# Reshaping a nanobody against a YwqK antitoxin

The target is a YwqK family antitoxin from a Rhodospirillales toxin-antitoxin system, or possibly one domain of it: MGLFEWIVLGQIMLLLYASNHITKQLGFIFEKLNEQTPIISIEDLVEREGLKYVKFTDIPLTGPAEGKDEDGFFVKRNYKDGKLNGVYEYYDNKGQLDSKRTYRNGELV

The starting binder is a 112-residue nanobody: EVQLVESGGGLVQAGGSLRLSCVASGISIEDDPLAWYRQPPGNERDWVATIGQRSTNYADSVKGRFTVSRDNAKNTLYLQMNSLEPEDTATYYCWDRFREIWGQGTLVTVSS

Predicted starting complex, target first:
């Protein structure tokens, strides 16, 4: 194996090391961001082709969203892949739970 | 099949009254929050009133003039509209929150 091949192998090893280090840093940053992920607001949701998205995103929402609806009442909704999935809670104007239903894949259970 | 059907719309002079009905079929509306919306000609749909199990709420523009109620035995949502103004001219829709279904609408026209 000549000198050129040793230099190339050394460069490849440095790139692999840097890539692994960057991947670990990204993983750590991602974990920190997830610990402080803000609550998704209902007013930031849009519907496209029957699925719910956070506005300005291209991935259907999975997770909780909450906020005041246009009627002034507070709601908590759960989504999976842009469809209601899990508990949907509706609160009265005094902040007390008024009613709730459970969804699976966008349909009431 | 689940349906909401509005009725009771029509032509009325300013200062008059109408009562709208929304009859549900294929489901019981007893446990669901229900709402009235309206769409004025050439405009976006606006929220009017909501009735839940324990409270009601009204848009500021209709407070004191409109009353929402429900009769669970008849599976029917009502909107009593008093002191009507020309600005109340719209197609009125009922909506079931949890089922996310709309009725077909009933037109209310208020003349001066």
């Amino acid at each position: 194996m000549g000198l050129f091949e040793w230099i190339v192998l050394g460069q490849i090893m440095l790139l692999l090391y840097a890539s692994n280090h960057i991947t670990k840093q990204l993983g750590f940053i991602f974990e920190k961001l997830n610990e402080q992920t803000p609550i998704i607001s209902i007013e930031d949701l849009v519907e496209r082709e029957g699925l719910k998205y956070v506005k300005f995103t291209d991935i259907p929402l999975t997770g909780p969203a909450e906020g005041k609806d246009e009627d002034g009442f507070f709601v908590k909704r759960n989504y999976k892949d842009g469809k209601l999935n899990g508990v949907y809670e509706y609160y009265d104007n005094k902040g007390q739970l008024d009613s709730k239903r459970t969804y699976r894949n966008g349909e009431l259970v | 099949e689940v349906q909401l059907v509005e009725s009771g719309g029509g032509l009325v002079q300013a200062g008059g009254s109408l009562r709208l009905s929304c009859v549900a079929s294929g489901i019981s509306i007893e446990d669901d929050p229900l709402a009235w919306y309206r769409q004025p000609p050439g405009n976006e749909r606006d929220w009017v009133a909501t009735i839940g199990q324990r409270s009601t709420n009204y848009a500021d523009s209709v407070k004191g003039r409109f009353t929402v109620s429900r009769d669970n035995a008849k599976n029917t949502l009502y909107l009593q509209m008093n002191s009507l103004e020309p600005e109340d001219t719209a197609t009125y829709y009922c909506w079931d929150r949890f089922r996310e279904i709309w009725g077909q609408g009933t037109l209310v026209t208020v003349s001066s």

The site lies across the target's strands and adjoining loops. It has an aromatic patch (Phe73, Tyr88, Tyr90), acidic groups (Asp69, Glu70, Asp71, Asp92, Asp98) and a basic stretch (Lys100, Arg101). The nanobody meets it with all three CDR loops and part of its framework. Residues are numbered sequentially along each chain, with no antibody numbering scheme.

Every structure and change in binding here is computed, and none is measured. Each candidate carries substitutions in the nanobody and is compared with the parent, the best design so far.

## 1. Ser55→Arg + Phe98→Leu

Does this pair enhance affinity, reduce it or leave it alone? It reduces predicted affinity, so the parent stays.

In CDR2, Ser55 only grazes the target, whereas arginine forms a salt bridge with target Asp92. In CDR3, Phe98 lies against the target's Tyr88, Tyr90 and Ser99 through Arg101. Leucine keeps the backbone hydrogen bond to target Tyr103 but loses the packing on Tyr90, Ser99 and Lys100. That loss may outweigh the new salt bridge, though neither substitution is tested alone.

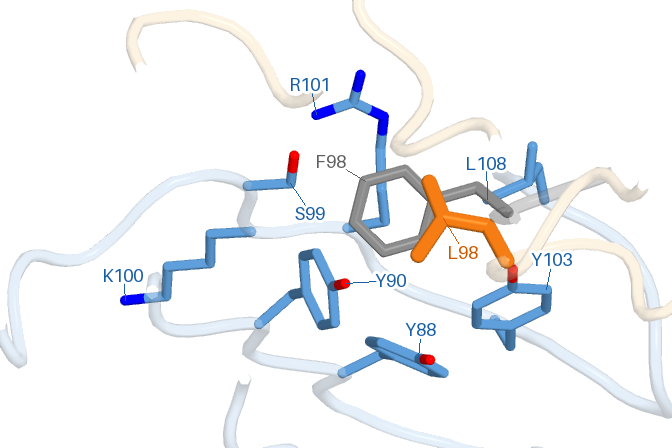
Phe98→Leu near target Tyr88, Tyr90 and Arg101, with the old side chain gray, the new one orange and target residues blue. Here and below, any dashes link polar atoms that lie close in one sampled model; only those that persist from model to model count as bonds in the text.

## 2. Ser55→Pro

Does proline here raise, lower or preserve binding? It lowers it in the prediction and is dropped.

Serine's faint contact with target Phe73, Asp92, Asn93 and Asp98 gives way to no steady contact at all. So little is lost that the contacts hardly explain the result. Proline may constrain CDR2 unfavorably.

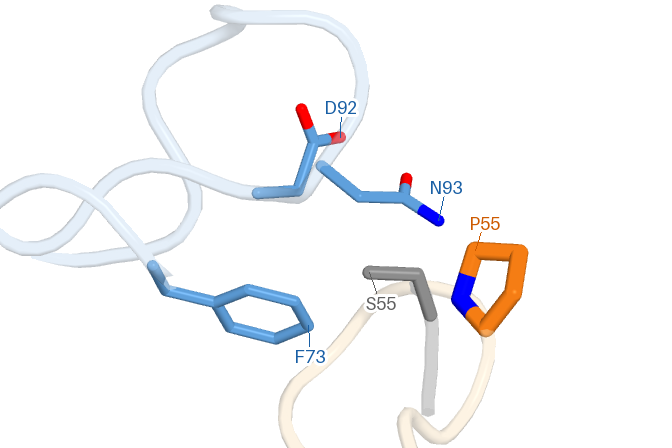
Ser55→Pro beside target Phe73, Asp92 and Asn93.

## 3. Arg54→Gly

Is this substitution deleterious? No, it is predicted to be roughly neutral, and the parent is retained.

Arg54 in CDR2 makes a salt bridge with target Asp92 and hydrogen bonds to Gln96, Leu97 and Asp98. Glycine merely brushes Asp98. Those polar contacts apparently contribute little overall, perhaps because water satisfies the same groups about as well.

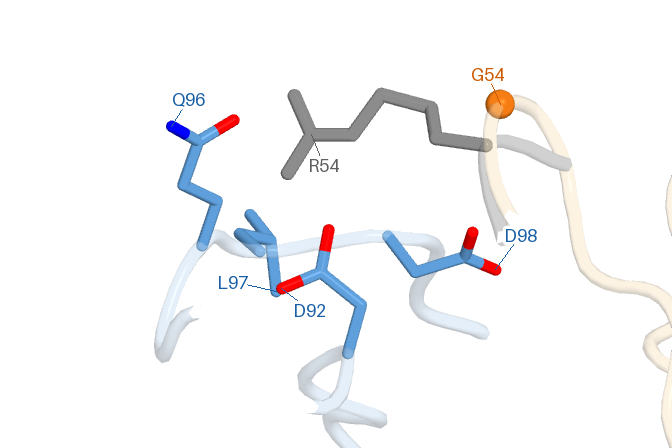
Arg54→Gly with target Asp92, Gln96, Leu97 and Asp98.

## 4. Phe98→Arg

What does arginine at this position do to binding? It severely impairs predicted binding and is discarded.

The model finds no reliable placement for the nanobody, so there are no new contacts to inspect. A plausible cause is that a flat, nonpolar ring has been exchanged for a positive charge beside the target's Lys100 and Arg101.

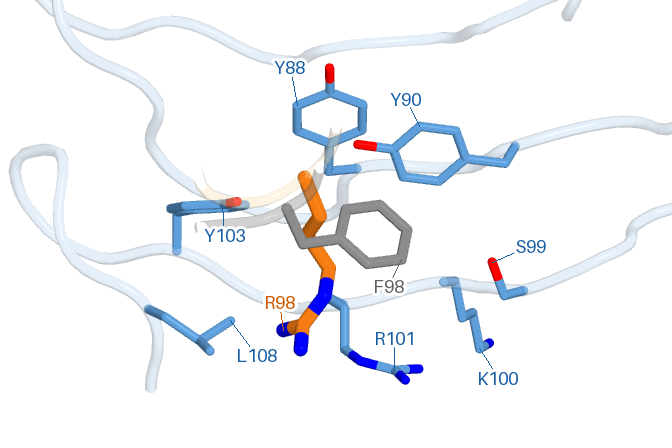
Phe98→Arg with target Tyr88, Tyr90, Lys100 and Arg101.

## 5. Pro33→Glu

Is this a neutral change? No, it is computed to be highly detrimental, and the parent stands.

Pro33 in CDR1 rests against target Tyr90. With glutamate, the complex has no dependable modelled arrangement. The position probably suits a compact nonpolar residue, since burying a carboxylate against an aromatic ring is costly.

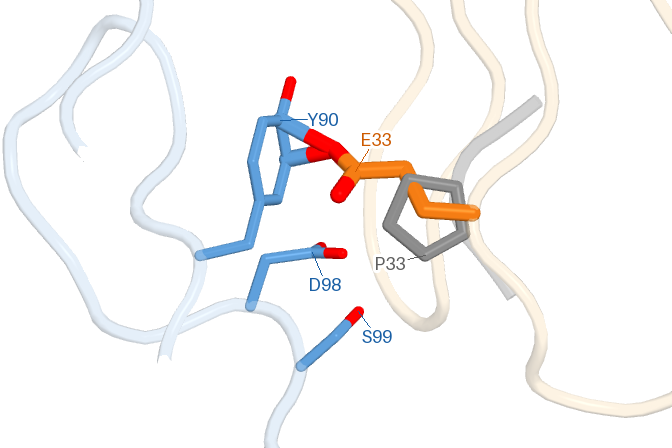
Pro33→Glu near target Tyr90, Asp98 and Ser99.

## 6. Arg97→Tyr

Is tyrosine here affinity-enhancing, affinity-reducing or neutral? It is strongly affinity-reducing in the model and is not kept.

Arg97 in CDR3 forms salt bridges with target Asp69 and Asp71, hydrogen-bonds to Tyr88 and packs against Tyr88 and Tyr90. Tyrosine contacts Asp71 and Tyr90 but loses the salt bridges and Tyr88. The binder's Arg54 also loses its bonds to target Asp92 and Gln96. A rigid ring may fit poorly where a flexible chain can adapt.

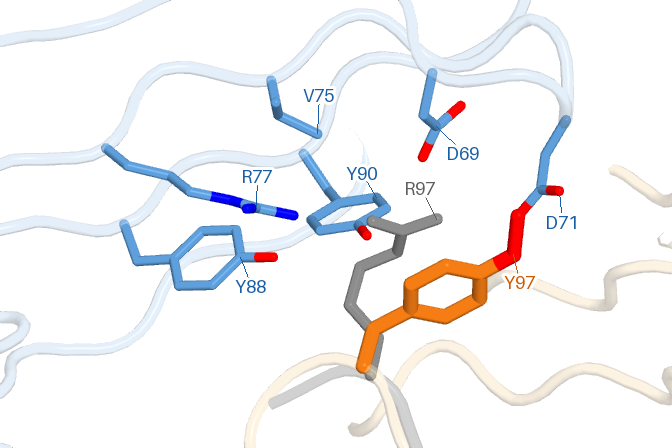
Arg97→Tyr among target Asp69, Asp71, Tyr88 and Tyr90.

## 7. Gly52→Ile

Will isoleucine raise, lower or preserve binding? It raises predicted binding, and this candidate becomes the parent.

Gly52 in CDR2 has no side chain and scarcely reaches target Asp98. Isoleucine nestles against Phe73, Tyr90, Asp92 and Asp98, while the binder's Gln53 gains a hydrogen bond to the Asp98 backbone. The likely benefit is that a hydrophobic side chain fills empty space beside the aromatic patch.

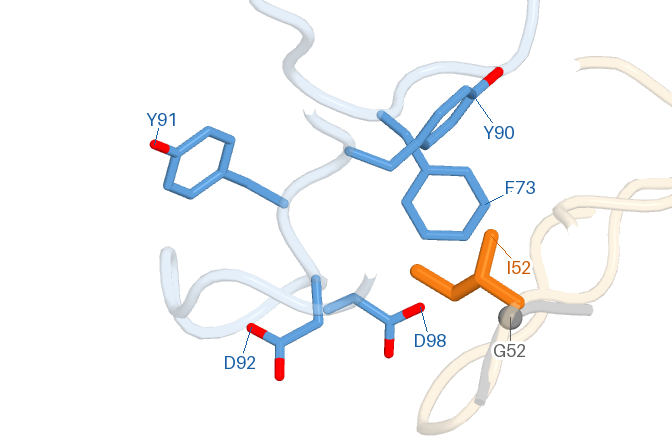
Gly52→Ile with target Phe73, Tyr90, Asp92 and Asp98.

## 8. Asn57→Leu

Does leucine here harm binding? Yes, the predicted harm is large, so asparagine stays.

In the parent, Asn57 of CDR2 packs on target Phe73 and hydrogen-bonds to Asn93 and the Asp71 backbone. Leucine is similar in size and touches Gly72 and Phe73, but its side chain cannot form hydrogen bonds. This suggests that the amide matters because it links two target loops.

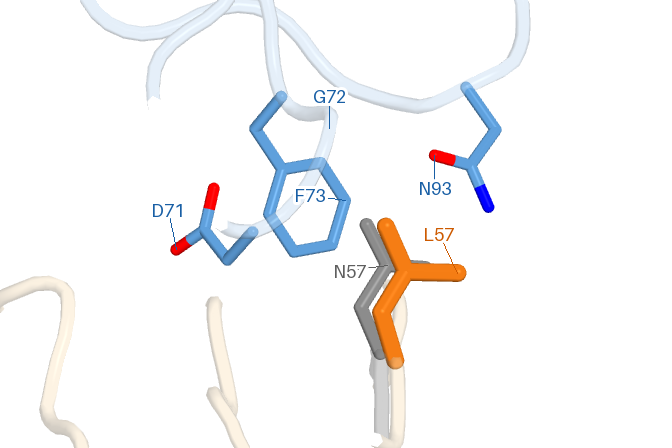
Asn57→Leu with target Asp71, Gly72, Phe73 and Asn93.

## 9. Asp31→Gly + Asn57→Pro

How does binding respond to this pair? It is predicted to suffer badly, and neither substitution is kept.

Position 31 in CDR1 only skims target Ser99, with either residue. Pro57 retains Phe73 but gives up the hydrogen bonds to Asp71 and Asn93. The binder's Tyr37, Trp47 and Thr50 also lose contacts with target Glu70 or Asp71. The lost contacts point toward position 57, though this pair alone cannot establish that.

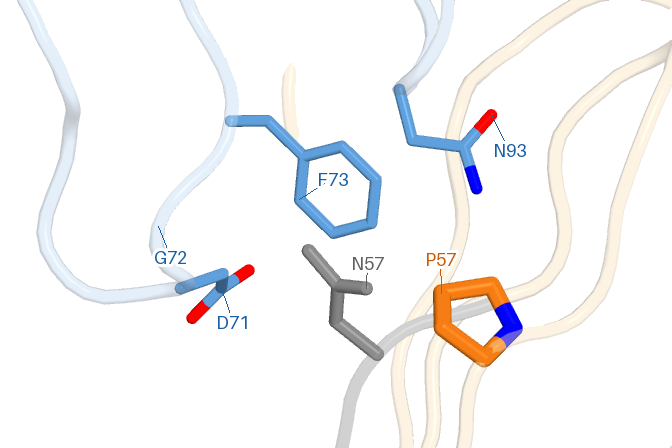
Asn57→Pro near target Asp71, Phe73 and Asn93.

## 10. Asn57→Pro

Is the proline neutral on its own? No, it is again very detrimental in the prediction and is set aside.

The same hydrogen bonds disappear, and the binder's Trp47, Thr50 and Ile52 lose packing on target Glu70, Asp71 and Phe73, respectively. Proline is therefore enough to cause a large drop without Asp31→Gly. Like leucine, it keeps Phe73, so that contact seems unable to make up for the missing amide.

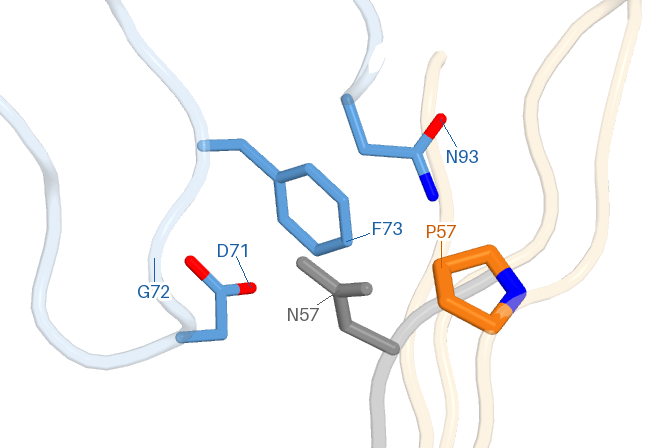
Asn57→Pro alone, with target Asp71, Gly72, Phe73 and Asn93.

## 11. Pro33→Val + Phe98→Trp

Do these substitutions enhance affinity, reduce it or make no difference? They enhance computed affinity, and both pass into the new parent.

Valine packs on target Tyr90 as proline does, keeping position 33 small and nonpolar. Tryptophan preserves the phenylalanine's contacts and adds packing on target Tyr103, while the binder's Arg97 picks up packing on Tyr88. The broader ring is an appealing explanation, but the gain belongs to the pair.

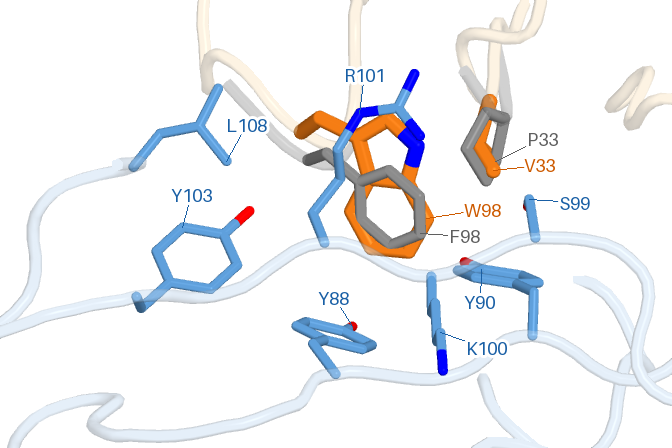
Phe98→Trp + Pro33→Val with target Tyr88, Tyr90, Arg101 and Tyr103.

## 12. Asp31→Glu + Ile52→Phe

Does this combination raise, lower or preserve binding? It lowers predicted binding sharply, leaving the parent in place.

In the parent, the Asp31 backbone hydrogen-bonds to target Arg101, and Ile52 sits against Phe73 and Tyr90. The candidate yields no convincing docked structure. Phenylalanine may overfill the space that isoleucine occupies, although a contribution from Glu31 cannot be excluded.

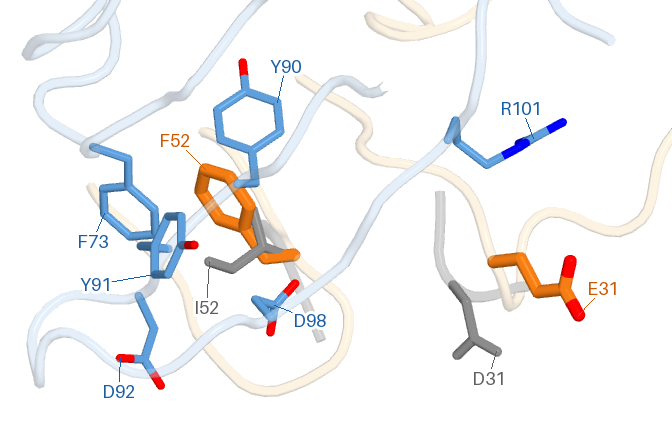
Ile52→Phe + Asp31→Glu with target Phe73, Tyr90, Asp98 and Arg101.

## 13. Thr50→Glu

Is glutamate here deleterious? Yes, it is predicted to be strongly so and goes no further.

Thr50 in CDR2 hydrogen-bonds to target Asp71 and packs on Asp71 and Phe73. Glutamate leaves Asp71 and bonds to Tyr90 instead. The surrounding interface rearranges, gaining some contacts but separating the binder's Ile52 from Phe73 and Trp47 from Glu70. A longer, negative side chain probably sits badly beside this acidic loop.

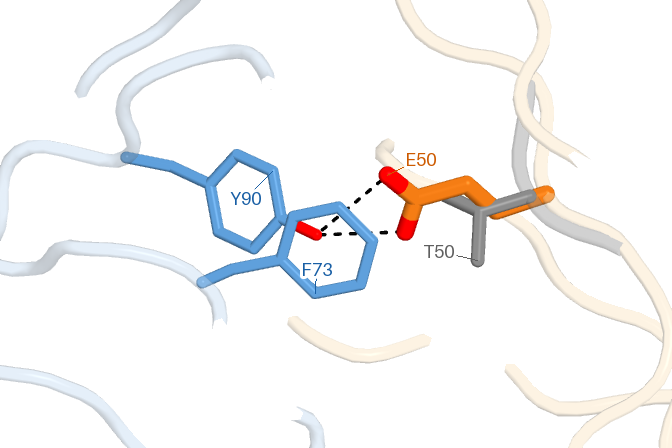
Thr50→Glu with target Phe73 and Tyr90, the old binder overlaid on the new pose.

## 14. Asp32→Glu

What is the effect of this longer acid on binding? Essentially none is predicted, so Asp32 remains.

Both versions of this CDR1 residue form a salt bridge with target Arg101, and the binder's Trp98 gains a contact with Leu108. The flexible arginine can presumably accommodate either length.

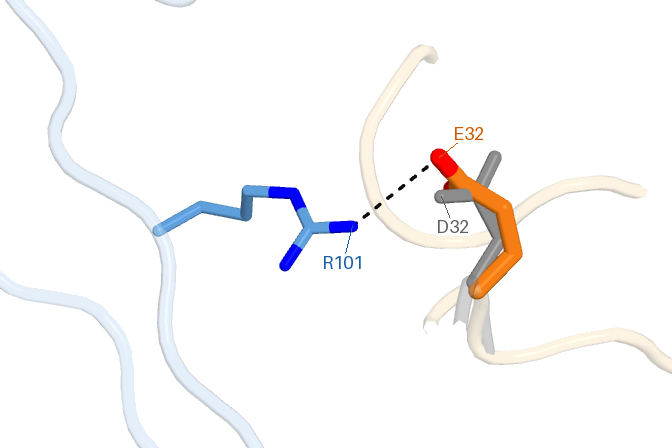
Asp32→Glu opposite target Arg101.

## 15. Arg97→Glu + Glu100→Ser

Is this pair neutral for binding? No, it is predicted to be beneficial and becomes the parent.

By this stage, Arg97 packs on target Tyr88 and Tyr90 without its original salt bridges. Glutamate keeps that packing and adds a hydrogen bond to Tyr88, though it lies near the like-charged Asp69. Also in CDR3, Glu100 hardly touches target Leu84, and serine makes no lasting contact.

Elsewhere, the binder's Thr50 loses its hydrogen bond to Asp71, and Trp98 its packing on Tyr103. These mixed changes do not clearly explain the gain, and neither substitution can claim it alone.

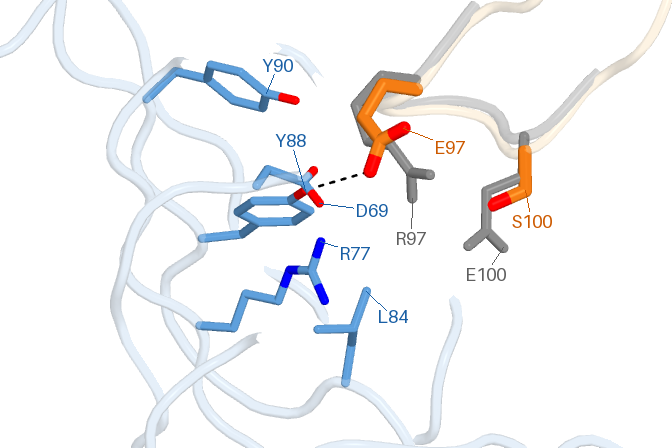
Arg97→Glu + Glu100→Ser with target Asp69, Leu84, Tyr88 and Tyr90.

## 16. Gln53→Lys + Trp98→Tyr

Is this pair affinity-enhancing, affinity-reducing or neutral? It is about neutral in the prediction, and the parent is kept.

Lys53 in CDR2 repeats glutamine's packing and backbone hydrogen bond with target Asp98, without forming a salt bridge. Tyr98 covers the same target residues as tryptophan and adds hydrogen bonds to Ser99. Another aromatic ring seems acceptable here, although the substitutions could be offsetting each other.

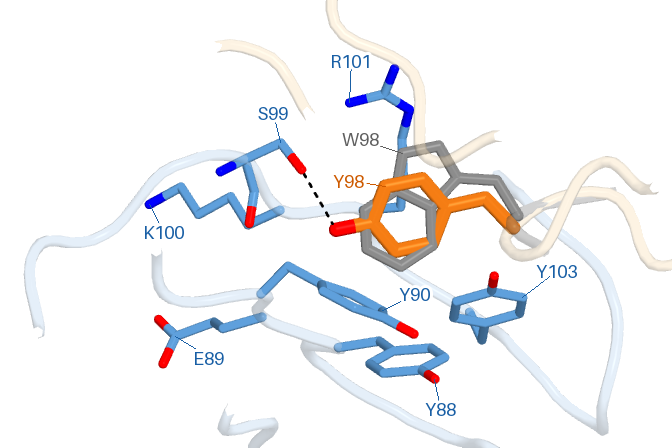
Trp98→Tyr with target Tyr88, Tyr90, Ser99 and Arg101.

## What this target wants

The best design is candidate 15, which carries Pro33→Val + Gly52→Ile + Arg97→Glu + Phe98→Trp + Glu100→Ser. Its interface is confidently modelled, and it is predicted to bind far better than the starting nanobody.

Its sequence is: EVQLVESGGGLVQAGGSLRLSCVASGISIEDDVLAWYRQPPGNERDWVATIIQRSTNYADSVKGRFTVSRDNAKNTLYLQMNSLEPEDTATYYCWDEWRSIWGQGTLVTVSS

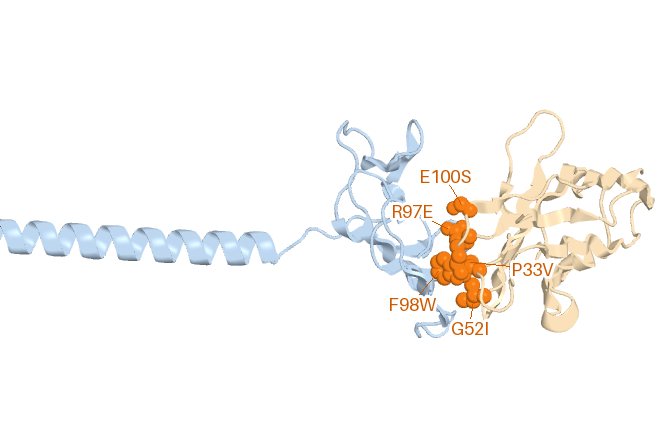
The final complex, with the target pale blue, the binder pale orange and side chains that differ from the start as orange spheres.

The predictions favor close packing on the target's aromatic patch. That means isoleucine at binder position 52 against Phe73 and Tyr90, a compact nonpolar residue at 33 against Tyr90, and an aromatic ring at 98 reaching from Tyr88 to Arg101.

Among the binder's polar residues, they favor Asn57 linking target Asp71 and Asn93, and the small Thr50 beside Asp71. Either acid at 32 can pair with target Arg101. Position 97 appears to suit a flexible chain lying along Tyr88 and Tyr90, and it need not be positive. The side chain of Arg54 seems dispensable, at least in the starting design.

The predictions disfavor glutamate at 33 or 50, arginine at 98, tyrosine at 97, proline at 55, and leucine or proline at 57. Leucine at 98 and phenylalanine at 52 are also suspect, though each appears only in a pair. Overall, the modelled interface favors side chains that fill the space over the aromatic patch without crowding it and that leave Asn57's hydrogen bonds intact.